The target is the beta subunit of prefoldin from Archaea, possibly one domain of it; prefoldin is a chaperone that holds unfolded proteins and passes them on to a chaperonin.

Target sequence: MDVNSTTAKKIQELQVLEQNLQSLFAQKQSVQVELNEVKNALDELKKSGEEVYKIISGLMIKSSRESLIKEMEEKNKLFELRISSIEKQENIIDKRASEFRQEITSSLDKSNKKE

The binder is a minibinder of 69 residues.

Starting binder sequence: SPKRPKLIIMPVPPSDPEEARELLSRIREFAESRGARVVVLTGPGDESDEEVIEELERFLEKLKELLEQ

Modelled complex:
């Protein structure tokens, strides 16, 4: 087995892991924006009167304030779960990237000692 | 005289044409001038930019009807 070929493959794998982390970070930021929107909607619902409307397919529908609070609370839980799931995936990929970095460093140190 | 504002929740597909942003600003300003609040959420949607703009224009017309009574 050629040490340079094996190390080059590990570097390529590390680059893929870093791309995946960047994608997960973007997904997490998007979910965080949606979570913040839902939290703002909950704050506004708690301050509002009973005249609450929801836009559905271009229609303005008078809605129950309490029903919308429940809907927003459910969305909040779902977005929090999505963030937690993304963070677990980030932790797995971070750990694997760290292992690859150690293997690459070790391979390079052995190559230097050969000379 | 009730002190609590009317609240309108508007899901909008993820889209960012300048015309849509200008319409949203006008919608918020109109609603606030009439004592109402508009809260925008990112909604599910595959609508084109043109469809979003048409929806926002229809919404503005409906909002005028609601708040001018």
């Amino acid at each position: 087995m050629d040490v340079n070929s094996t190390t080059a493959k590990k570097i390529q794998e590390l680059q893929v892991l870093e791309q995946n982390l960047q994608s997960l970070f973007a997904q997490k930021q998007s979910v965080q924006v949606e979570l913040n929107e839902v939290k703002n909607a909950l704050d506004e619902l708690k301050k509002s009167g009973e005249e609450v409307y929801k836009i559905i397919s271009g229609l303005m529908i008078k809605s129950s304030r309490e029903s919308l609070i429940k809907e927003m609370e459910e969305k909040n839980k779902l977005f929090e779960l999505r963030i937690s799931s993304i963070e677990k995936q980030e932790n797995i990929i971070d750990k694997r990237a760290s292992e690859f970095r150690q293997e690459i460093t070790s391979s390079l140190d052995k190559s230097n000692k050969k000379e | 005289s009730p002190k609590r504002p009317k609240l309108i929740i508007m899901p909008v597909p993820p889209s960012d044409p300048e015309e849509a942003r200008e319409l949203l600003s006008r919608i918020r300003e109109f609603a606030e001038s009439r004592g109402a609040r508009v809260v925008v959420l990112t909604g599910p949607g595959d609508e084109s930019d043109e469809e979003v703009i048409e929806e926002l224009e229809r919404f503005l017309e409906k909002l005028k009807e609601l708040l001018e009574q």

Structures and binding outcomes alike are computed here; nobody has measured either.

The site on the target combines helix, strand and loop. Its helices offer acidic residues, Glu34, Glu37 and Glu44, along with Ala41, Leu45 and Met72. A loop with Ser48, Gly49 and Glu51 leads into strand residues Val52, Tyr53 and Ile55, and Met60 lies close by. Lys46, Lys47 and Arg65 add positive charge at one edge.

The starting binder lays its first strand along this strand of the target. Binder Leu7 and Ile9 form backbone hydrogen bonds there, and Leu7 also reaches target Glu44, Leu45, Ser48 and Val52. Binder Lys6 forms a salt bridge with target Glu51, and binder Arg37 forms one with target Glu44. The second strand, with Val39, Leu41 and Thr42, faces the target's helices. The second helix sets Phe59, Leu63 and Leu66 against target Tyr53, Ile55 and Met60. This design is the first reference; each trial edits the reference of the moment.

## Trial 1: L63Y

The binder bearing L63Y is predicted to stick to the target far worse than the reference, so the reference stands. Leu63, in the binder's second helix, rests against target Met60. With Tyr63 the model finds no placement it can trust, so there are no new contacts to read. One plausible reason is size: tyrosine is bulkier than leucine and may not fit where leucine does.

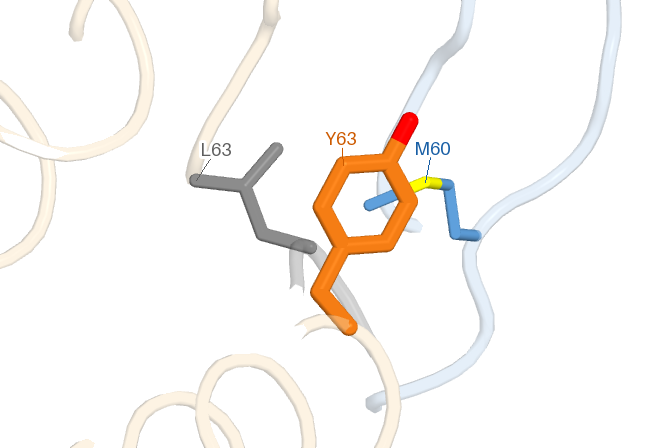
Close-up of L63Y with target Met60; the old side chain is gray, the new one orange and the target's residues blue. Each close-up shows one of several predicted models, with close polar atoms joined by dashes; the text goes by what most predictions agree on, which may be fewer bonds.

## Trial 2: T42M

With T42M, the predicted affinity of the binder for the target falls a long way, and the edit is dropped. Thr42 sits in the binder's second strand, where it touches target Glu34 and hydrogen-bonds to target Glu37 through both its backbone and its side chain. The pose with Met42 is too uncertain to interpret. Methionine's side chain has no hydroxyl to offer Glu37, which probably counts against it beside two acidic residues.

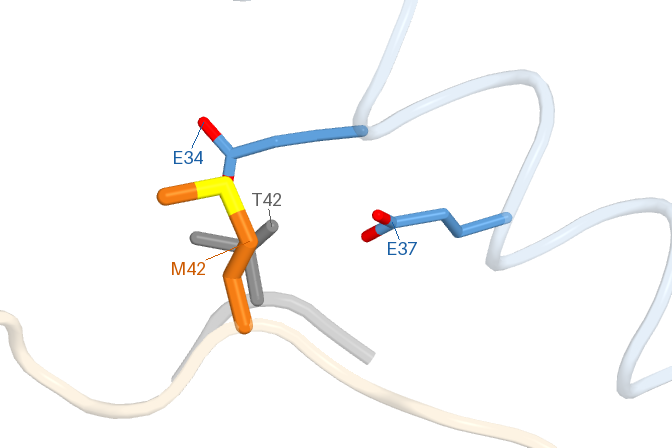
Close-up of T42M with target Glu34 and Glu37.

## Trial 3: L7N

There is reason to expect that L7N makes binding to the target much weaker; the reference is unchanged. Leu7, in the binder's first strand, lies against target Glu44, Leu45, Ser48 and Val52, while its backbone pairs with target Glu51 and Tyr53. Asn7 leaves the model without a dependable pose. The likely trouble is polarity: an amide is a poor replacement for a greasy side chain next to Leu45 and Val52.

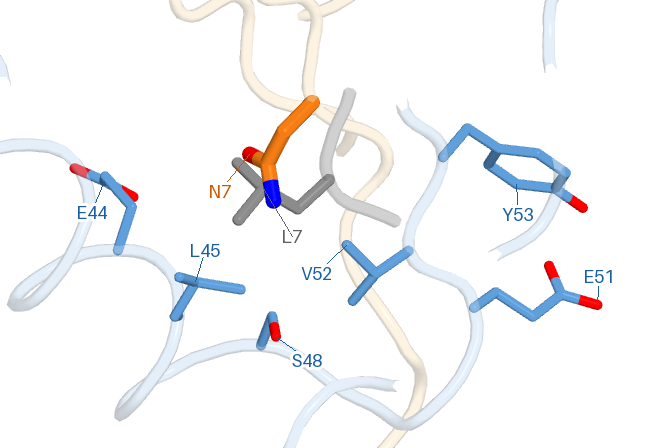
Close-up of L7N with target Glu44, Leu45, Ser48, Glu51, Val52 and Tyr53.

## Trial 4: K62L

Tagged K62L, the binder is now predicted to bind the target more readily, and it becomes the new reference. Lys62, in the second helix, only grazes target Met60. Leu62 is still a light contact, reaching Gly58 as well as Met60, and elsewhere binder Thr42 loses its touch on target Glu34. The contacts alone hardly account for the gain, though an uncharged, greasy side chain plausibly suits Met60 better than a charged one.

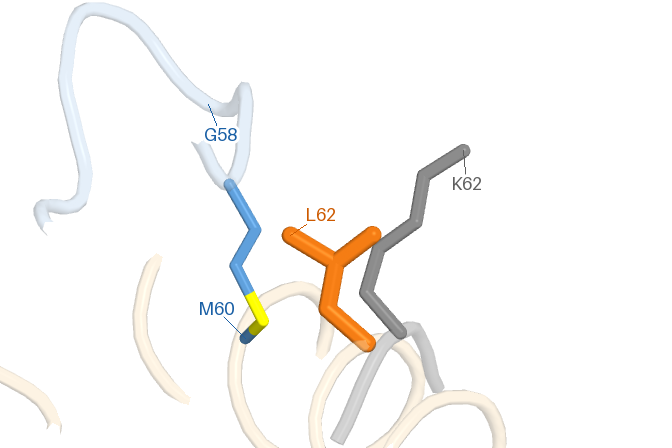
Close-up of K62L with target Gly58 and Met60.

## Trial 5: L7F/I8Y

The binder bearing L7F/I8Y is predicted to stick to the target far worse than the reference, which stays in place. The edits are neighbors in the first strand. Leu7 covers target Glu44, Leu45, Ser48 and Val52 and holds the backbone pairing with Glu51 and Tyr53; Ile8 sits against target Tyr53 and Ile55. Neither Phe7 nor Tyr8 is placed with confidence. Two larger aromatic side chains may be more than this stretch can take, but the trial cannot say which edit does the harm.

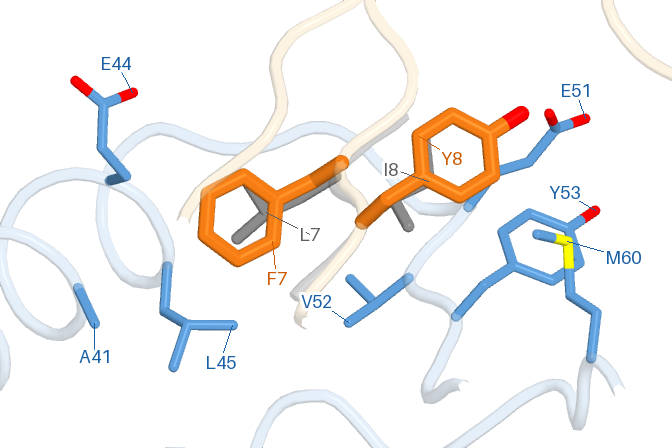
Close-up of L7F/I8Y with target Ala41, Glu44, Leu45, Glu51, Val52, Tyr53 and Met60.

## Trial 6: P11E

With P11E, the predicted affinity of the binder for the target stays about where it was, and the edit is not carried forward. Pro11, at the end of the first strand, leans on target Ile55. Glu11 instead pairs backbone to backbone with Ile55 and forms a salt bridge with target Lys75, and binder Leu62 settles more firmly on Gly58. At the other end of the strand, binder Arg4 loses its hydrogen bond to the backbone of target Lys46 and moves away from the like-charged Arg65, while binder Pro5 loses its backbone bond with target Gly49. Gains and losses may roughly cancel.

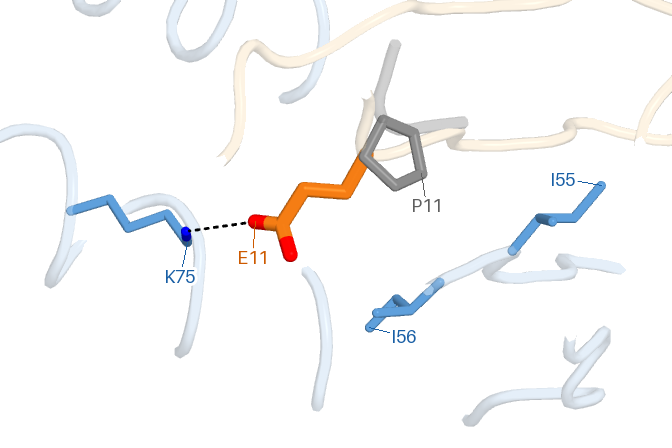
Close-up of P11E with target Ile55, Ile56 and Lys75.

## Trial 7: F59Y/L66Y

There is reason to expect that F59Y/L66Y makes binding to the target stronger, and the double edit becomes the reference. Both residues are in the second helix. Phe59 touches target Ile55 and Met60, and Tyr59 keeps only Ile55. Leu66 touches target Tyr53 and Met60, and Tyr66 keeps only Met60. Elsewhere binder Lys6 gains Tyr53, Ile8 gains Met60 and Ile9 gains Lys54, while Arg4 and Pro5 lose the same contacts as in the previous trial. Tyrosine can bury its ring and still show a polar hydroxyl, which may suit a partly exposed helix face. The two edits arrive together, so neither can claim the gain.

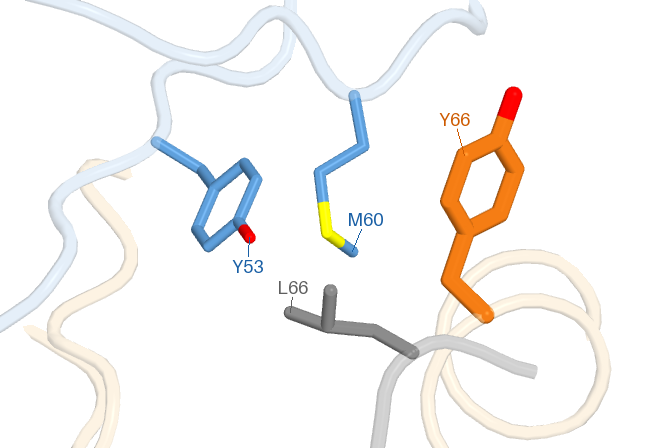
Close-up of L66Y with target Tyr53 and Met60.

## Trial 8: I8L

Tagged I8L, the binder is now predicted to bind the target far less readily, and the reference holds. In the first strand, Ile8 rests on target Ile55 and Met60. Leu8 loses both and merely brushes Tyr53. Binder Lys6 also gives up Tyr53, although Leu62 gains Met60. Leucine and isoleucine are equally greasy and the same size, so side-chain shape is the likely difference.

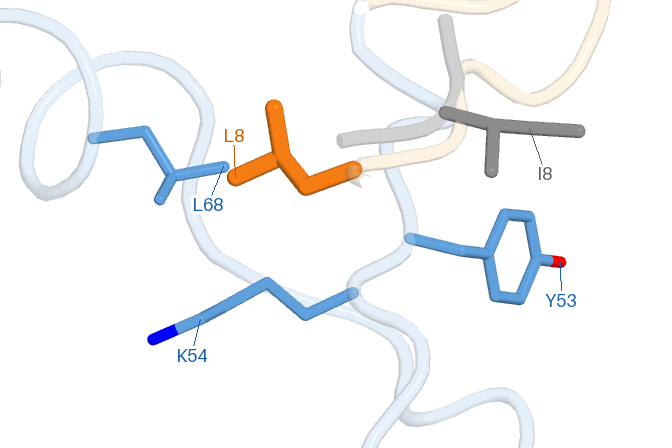
Close-up of I8L with target Tyr53, Lys54 and Leu68.

## Trial 9: V39I/L41I

The binder bearing V39I/L41I is predicted to stick to the target far worse than the reference, so neither edit is kept. Both positions lie in the second strand, facing the target's helices: Val39 against Ala41 and Glu44, Leu41 against Glu37 and Met72. The model gives no reliable pose for either isoleucine. Changed side-chain shapes may spoil the fit here, but the pair leaves open whether one edit or both are to blame.

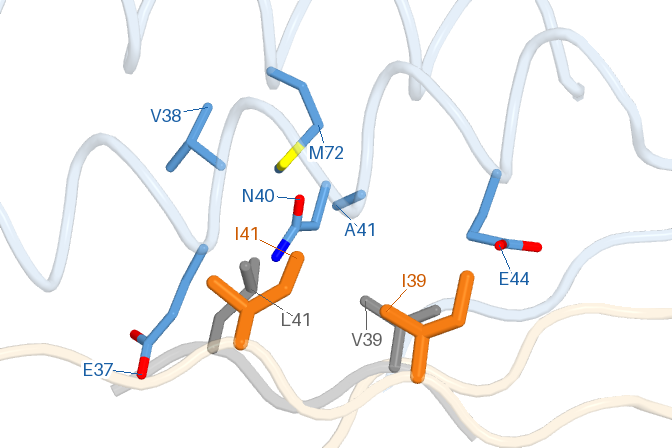
Close-up of V39I/L41I with target Glu37, Val38, Asn40, Ala41, Glu44 and Met72.

## Trial 10: P14R

With P14R, the predicted affinity of the binder for the target stays roughly level, and the reference is kept. Pro14 lies in a loop and has no lasting contact with the target. Arg14 reaches out to form a hydrogen bond with target Ser30 and a salt bridge with target Glu34. On paper these look like gains, and the contacts do not show why they bring no predicted benefit. A long, flexible side chain at the edge of a site may pay for such bonds in lost freedom.

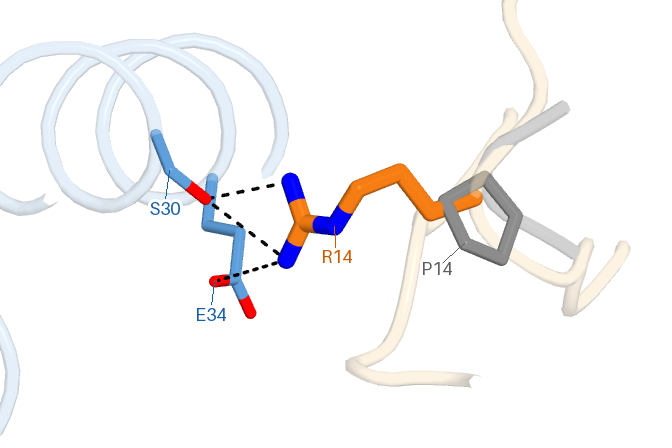
Close-up of P14R with target Ser30 and Glu34.

## Trial 11: Y59R

There is reason to expect that Y59R makes binding to the target much weaker, and the reference does not move. Tyr59, in the second helix, lies against target Ile55. Arg59 yields no pose worth trusting. Swapping an aromatic ring for a positive charge beside a greasy isoleucine is the probable fault.

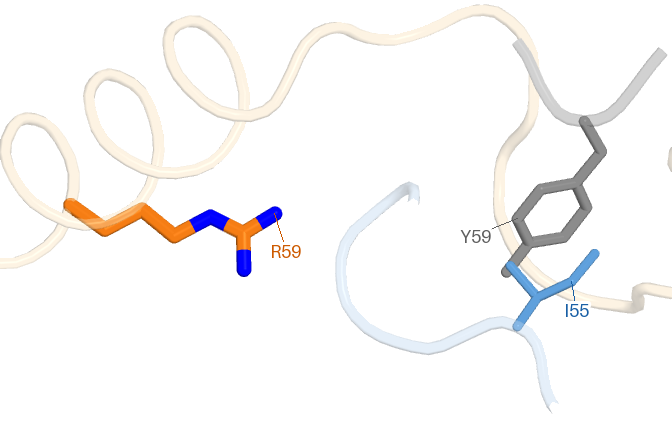
Close-up of Y59R with target Ile55.

## Trial 12: E68L

Tagged E68L, the binder is now predicted to bind the target about as before, and the edit is set aside. Residue 68 is near the binder's tail and has no steady contact with the target as either glutamate or leucine. Further off, binder Leu62 gains Met60 and Lys6 loses Tyr53. A side chain so far from the target can be expected to matter little.

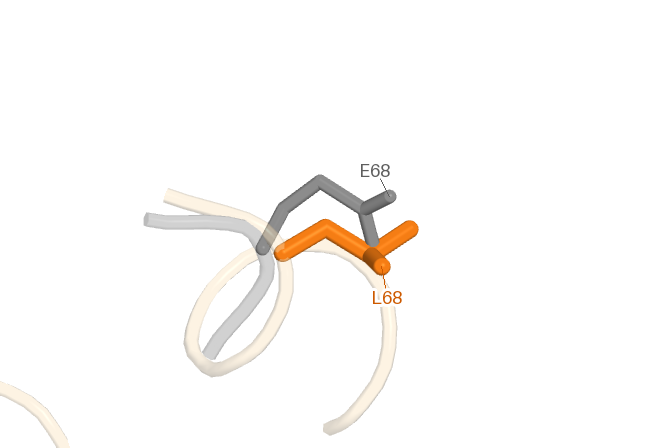
Close-up of E68L, with no target residue close enough to be drawn.

## Trial 13: L7Y

The binder bearing L7Y is predicted to stick to the target far worse than the reference, which remains. In this reference Leu7 covers target Glu44, Leu45 and Val52, and its backbone still pairs with Glu51 and Tyr53. With Tyr7 the pose is no longer dependable. Tyrosine is larger than leucine and carries a polar hydroxyl, and either could disturb a snug, greasy contact.

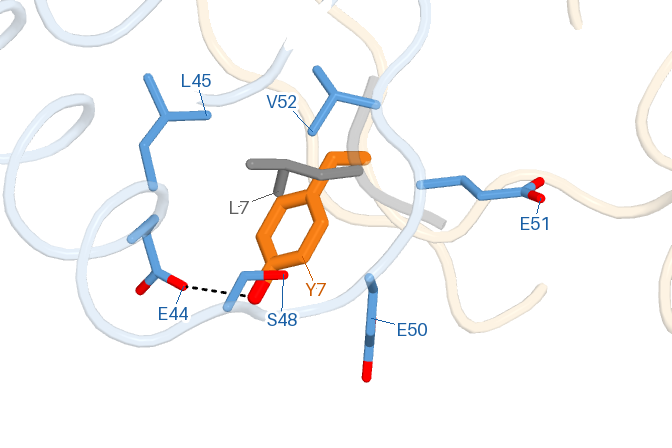
Close-up of L7Y with target Glu44, Leu45, Ser48, Glu50, Glu51 and Val52.

## Trial 14: V39A

With V39A, the predicted affinity of the binder for the target rises, and this version becomes the reference. In the second strand, Val39 touches target Ala41 and Glu44; Ala39 keeps Ala41 and lets Glu44 go. At the first strand, binder Lys6 regains its salt bridge with target Glu51 but loses Tyr53, and Pro5 regains its backbone bond with Gly49. Arg4 again sits near the like-charged Arg65. A smaller side chain at position 39 may let the two surfaces settle together better.

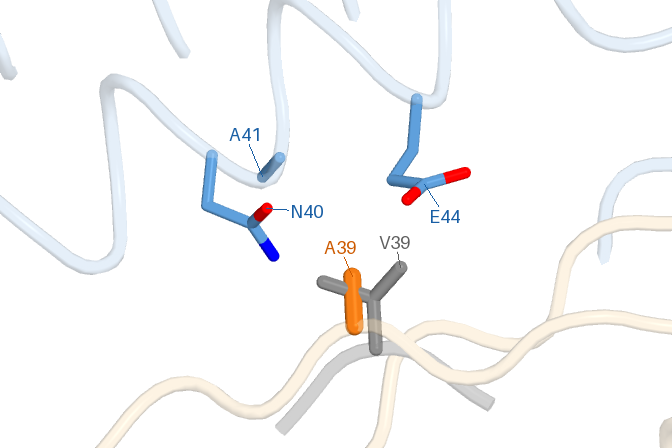
Close-up of V39A with target Asn40, Ala41 and Glu44.

## Trial 15: L23A/A39V

There is reason to expect that L23A/A39V makes binding to the target weaker, and the reference stays. Residue 23, in the first helix, has no steady contact with the target before or after. Val39 touches Glu44 again as well as Ala41; binder Ile9 gains target Leu68, and Leu41 loses Val38. A39V undoes the previous trial's edit, so a drop fits the idea that the smaller side chain is preferred there. Whether L23A adds to it is unknown.

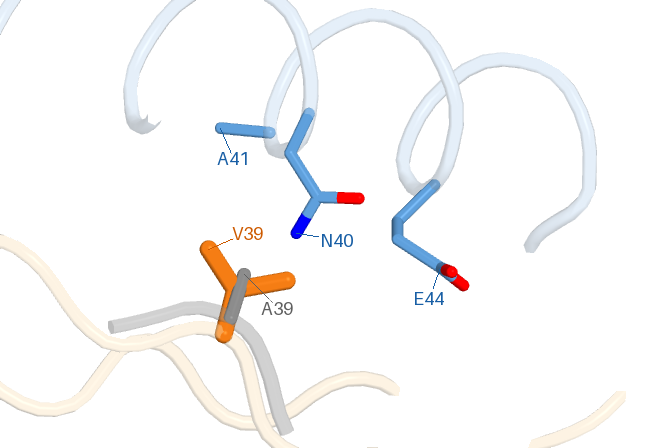
Close-up of A39V with target Asn40, Ala41 and Glu44.

## Trial 16: E22R

Tagged E22R, the binder is now predicted to bind the target much as before, and the edit is not adopted. Residue 22, in the first helix, makes no steady contact with the target as glutamate or as arginine. The one change is at a distance, where binder Leu62 loses Gly58. Even a reversal of charge seems to count for little this far from the site.

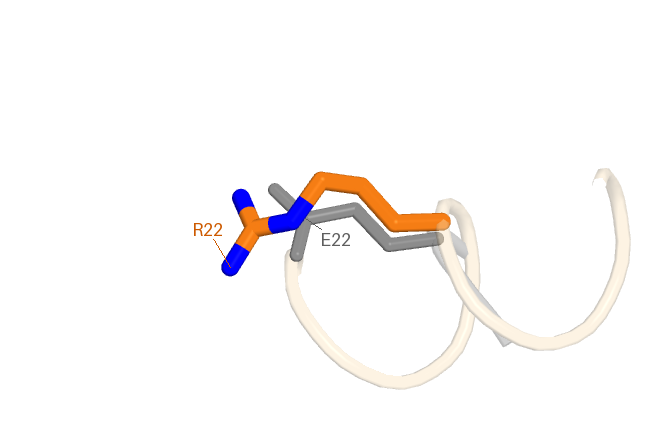
Close-up of E22R, with no target residue close enough to be drawn.

## Trial 17: E55L

The binder bearing E55L is predicted to stick to the target about as well as the reference, which is retained. Residue 55 is in the second helix but has no steady contact with the target in either form, and no other contact changes. With nothing altered at the interface, a flat result is unsurprising.

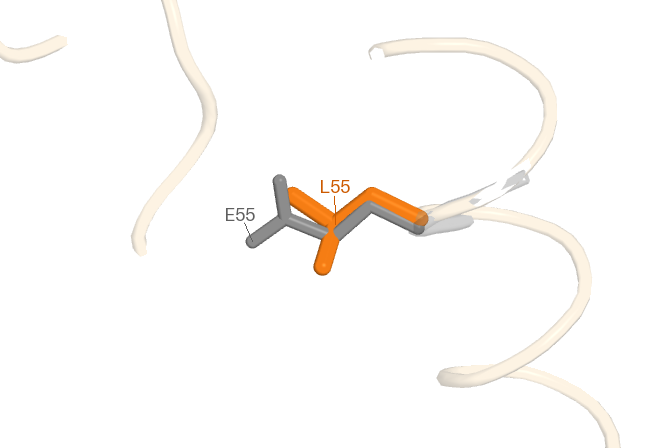
Close-up of E55L, with no target residue close enough to be drawn.

## Trial 18: I9F/Y66I

With I9F/Y66I, the predicted affinity of the binder for the target falls far, and the reference is untouched. Ile9, in the first strand, pairs through its backbone with target Tyr53 and Ile55 and lies over Lys54. Tyr66, in the second helix, rests on Met60. Neither Phe9 nor Ile66 gets a trustworthy pose. The larger ring at position 9 may crowd the strand, but the loss cannot be assigned to one edit.

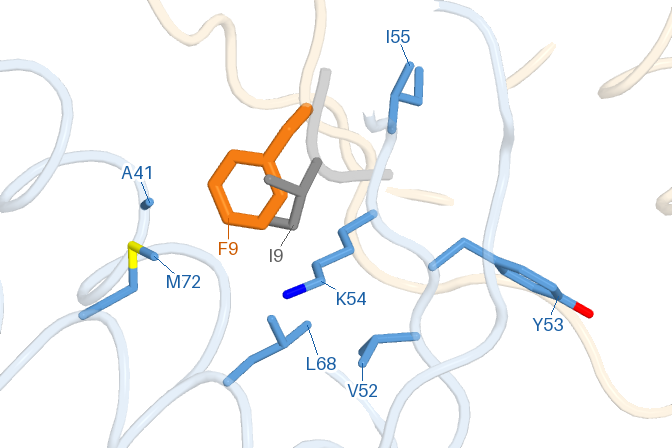
Close-up of I9F with target Ala41, Val52, Tyr53, Lys54, Ile55, Leu68 and Met72.

## The final design

The overall best is the reference set in trial 14, which carries K62L, F59Y/L66Y and V39A. It is predicted to bind far better than the starting design, and its modelled interface is confident.

Final binder sequence: SPKRPKLIIMPVPPSDPEEARELLSRIREFAESRGARVAVLTGPGDESDEEVIEELERYLELLKEYLEQ

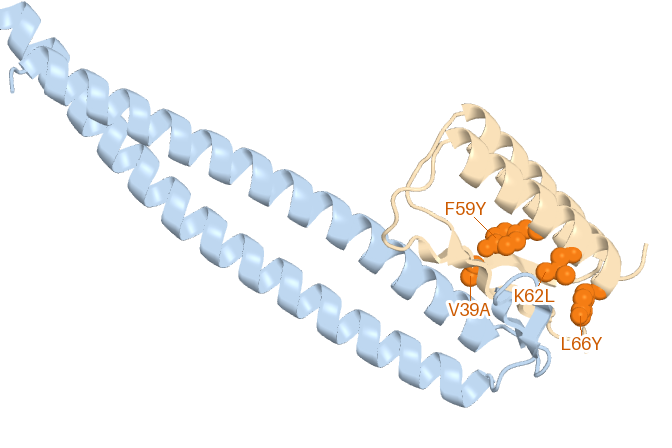
The whole final complex, target pale blue and binder pale orange, with the side chains that differ from the start as orange spheres.

## What this target wants from a binder

The predictions favor a greasy first strand on the binder, paired with the target's strand around Tyr53 and Ile55. Position 7 is the clearest case: leucine is favored against target Leu45 and Val52, asparagine and tyrosine each fail alone, and phenylalanine fails alongside a second edit. Position 8 favors isoleucine, and even leucine costs a great deal. Isoleucine at 9 looks worth keeping, though its only test is shared with position 66.

In the second strand, the predictions favor a small residue at 39, with alanine ahead of valine, and threonine at 42, where it can hydrogen-bond to target Glu37. Leucine at 41 is best left alone, though the evidence comes from a paired edit. Arg37 and Lys6, untested here, answer target Glu44 and Glu51 with the opposite charge.

In the second helix, leucine is favored at 62 over lysine and at 63 over tyrosine, both near target Met60. Tyrosine at 59 and 66 is favored as a pair; arginine at 59 is strongly disfavored.

What to avoid, then, is polar or oversized side chains at position 7, positive charge at 59, and changes of shape at 8. Edits at 22, 55 and 68, away from the interface, are predicted to change little, and new polar contacts at the rim, as at 11 and 14, earn no clear gain.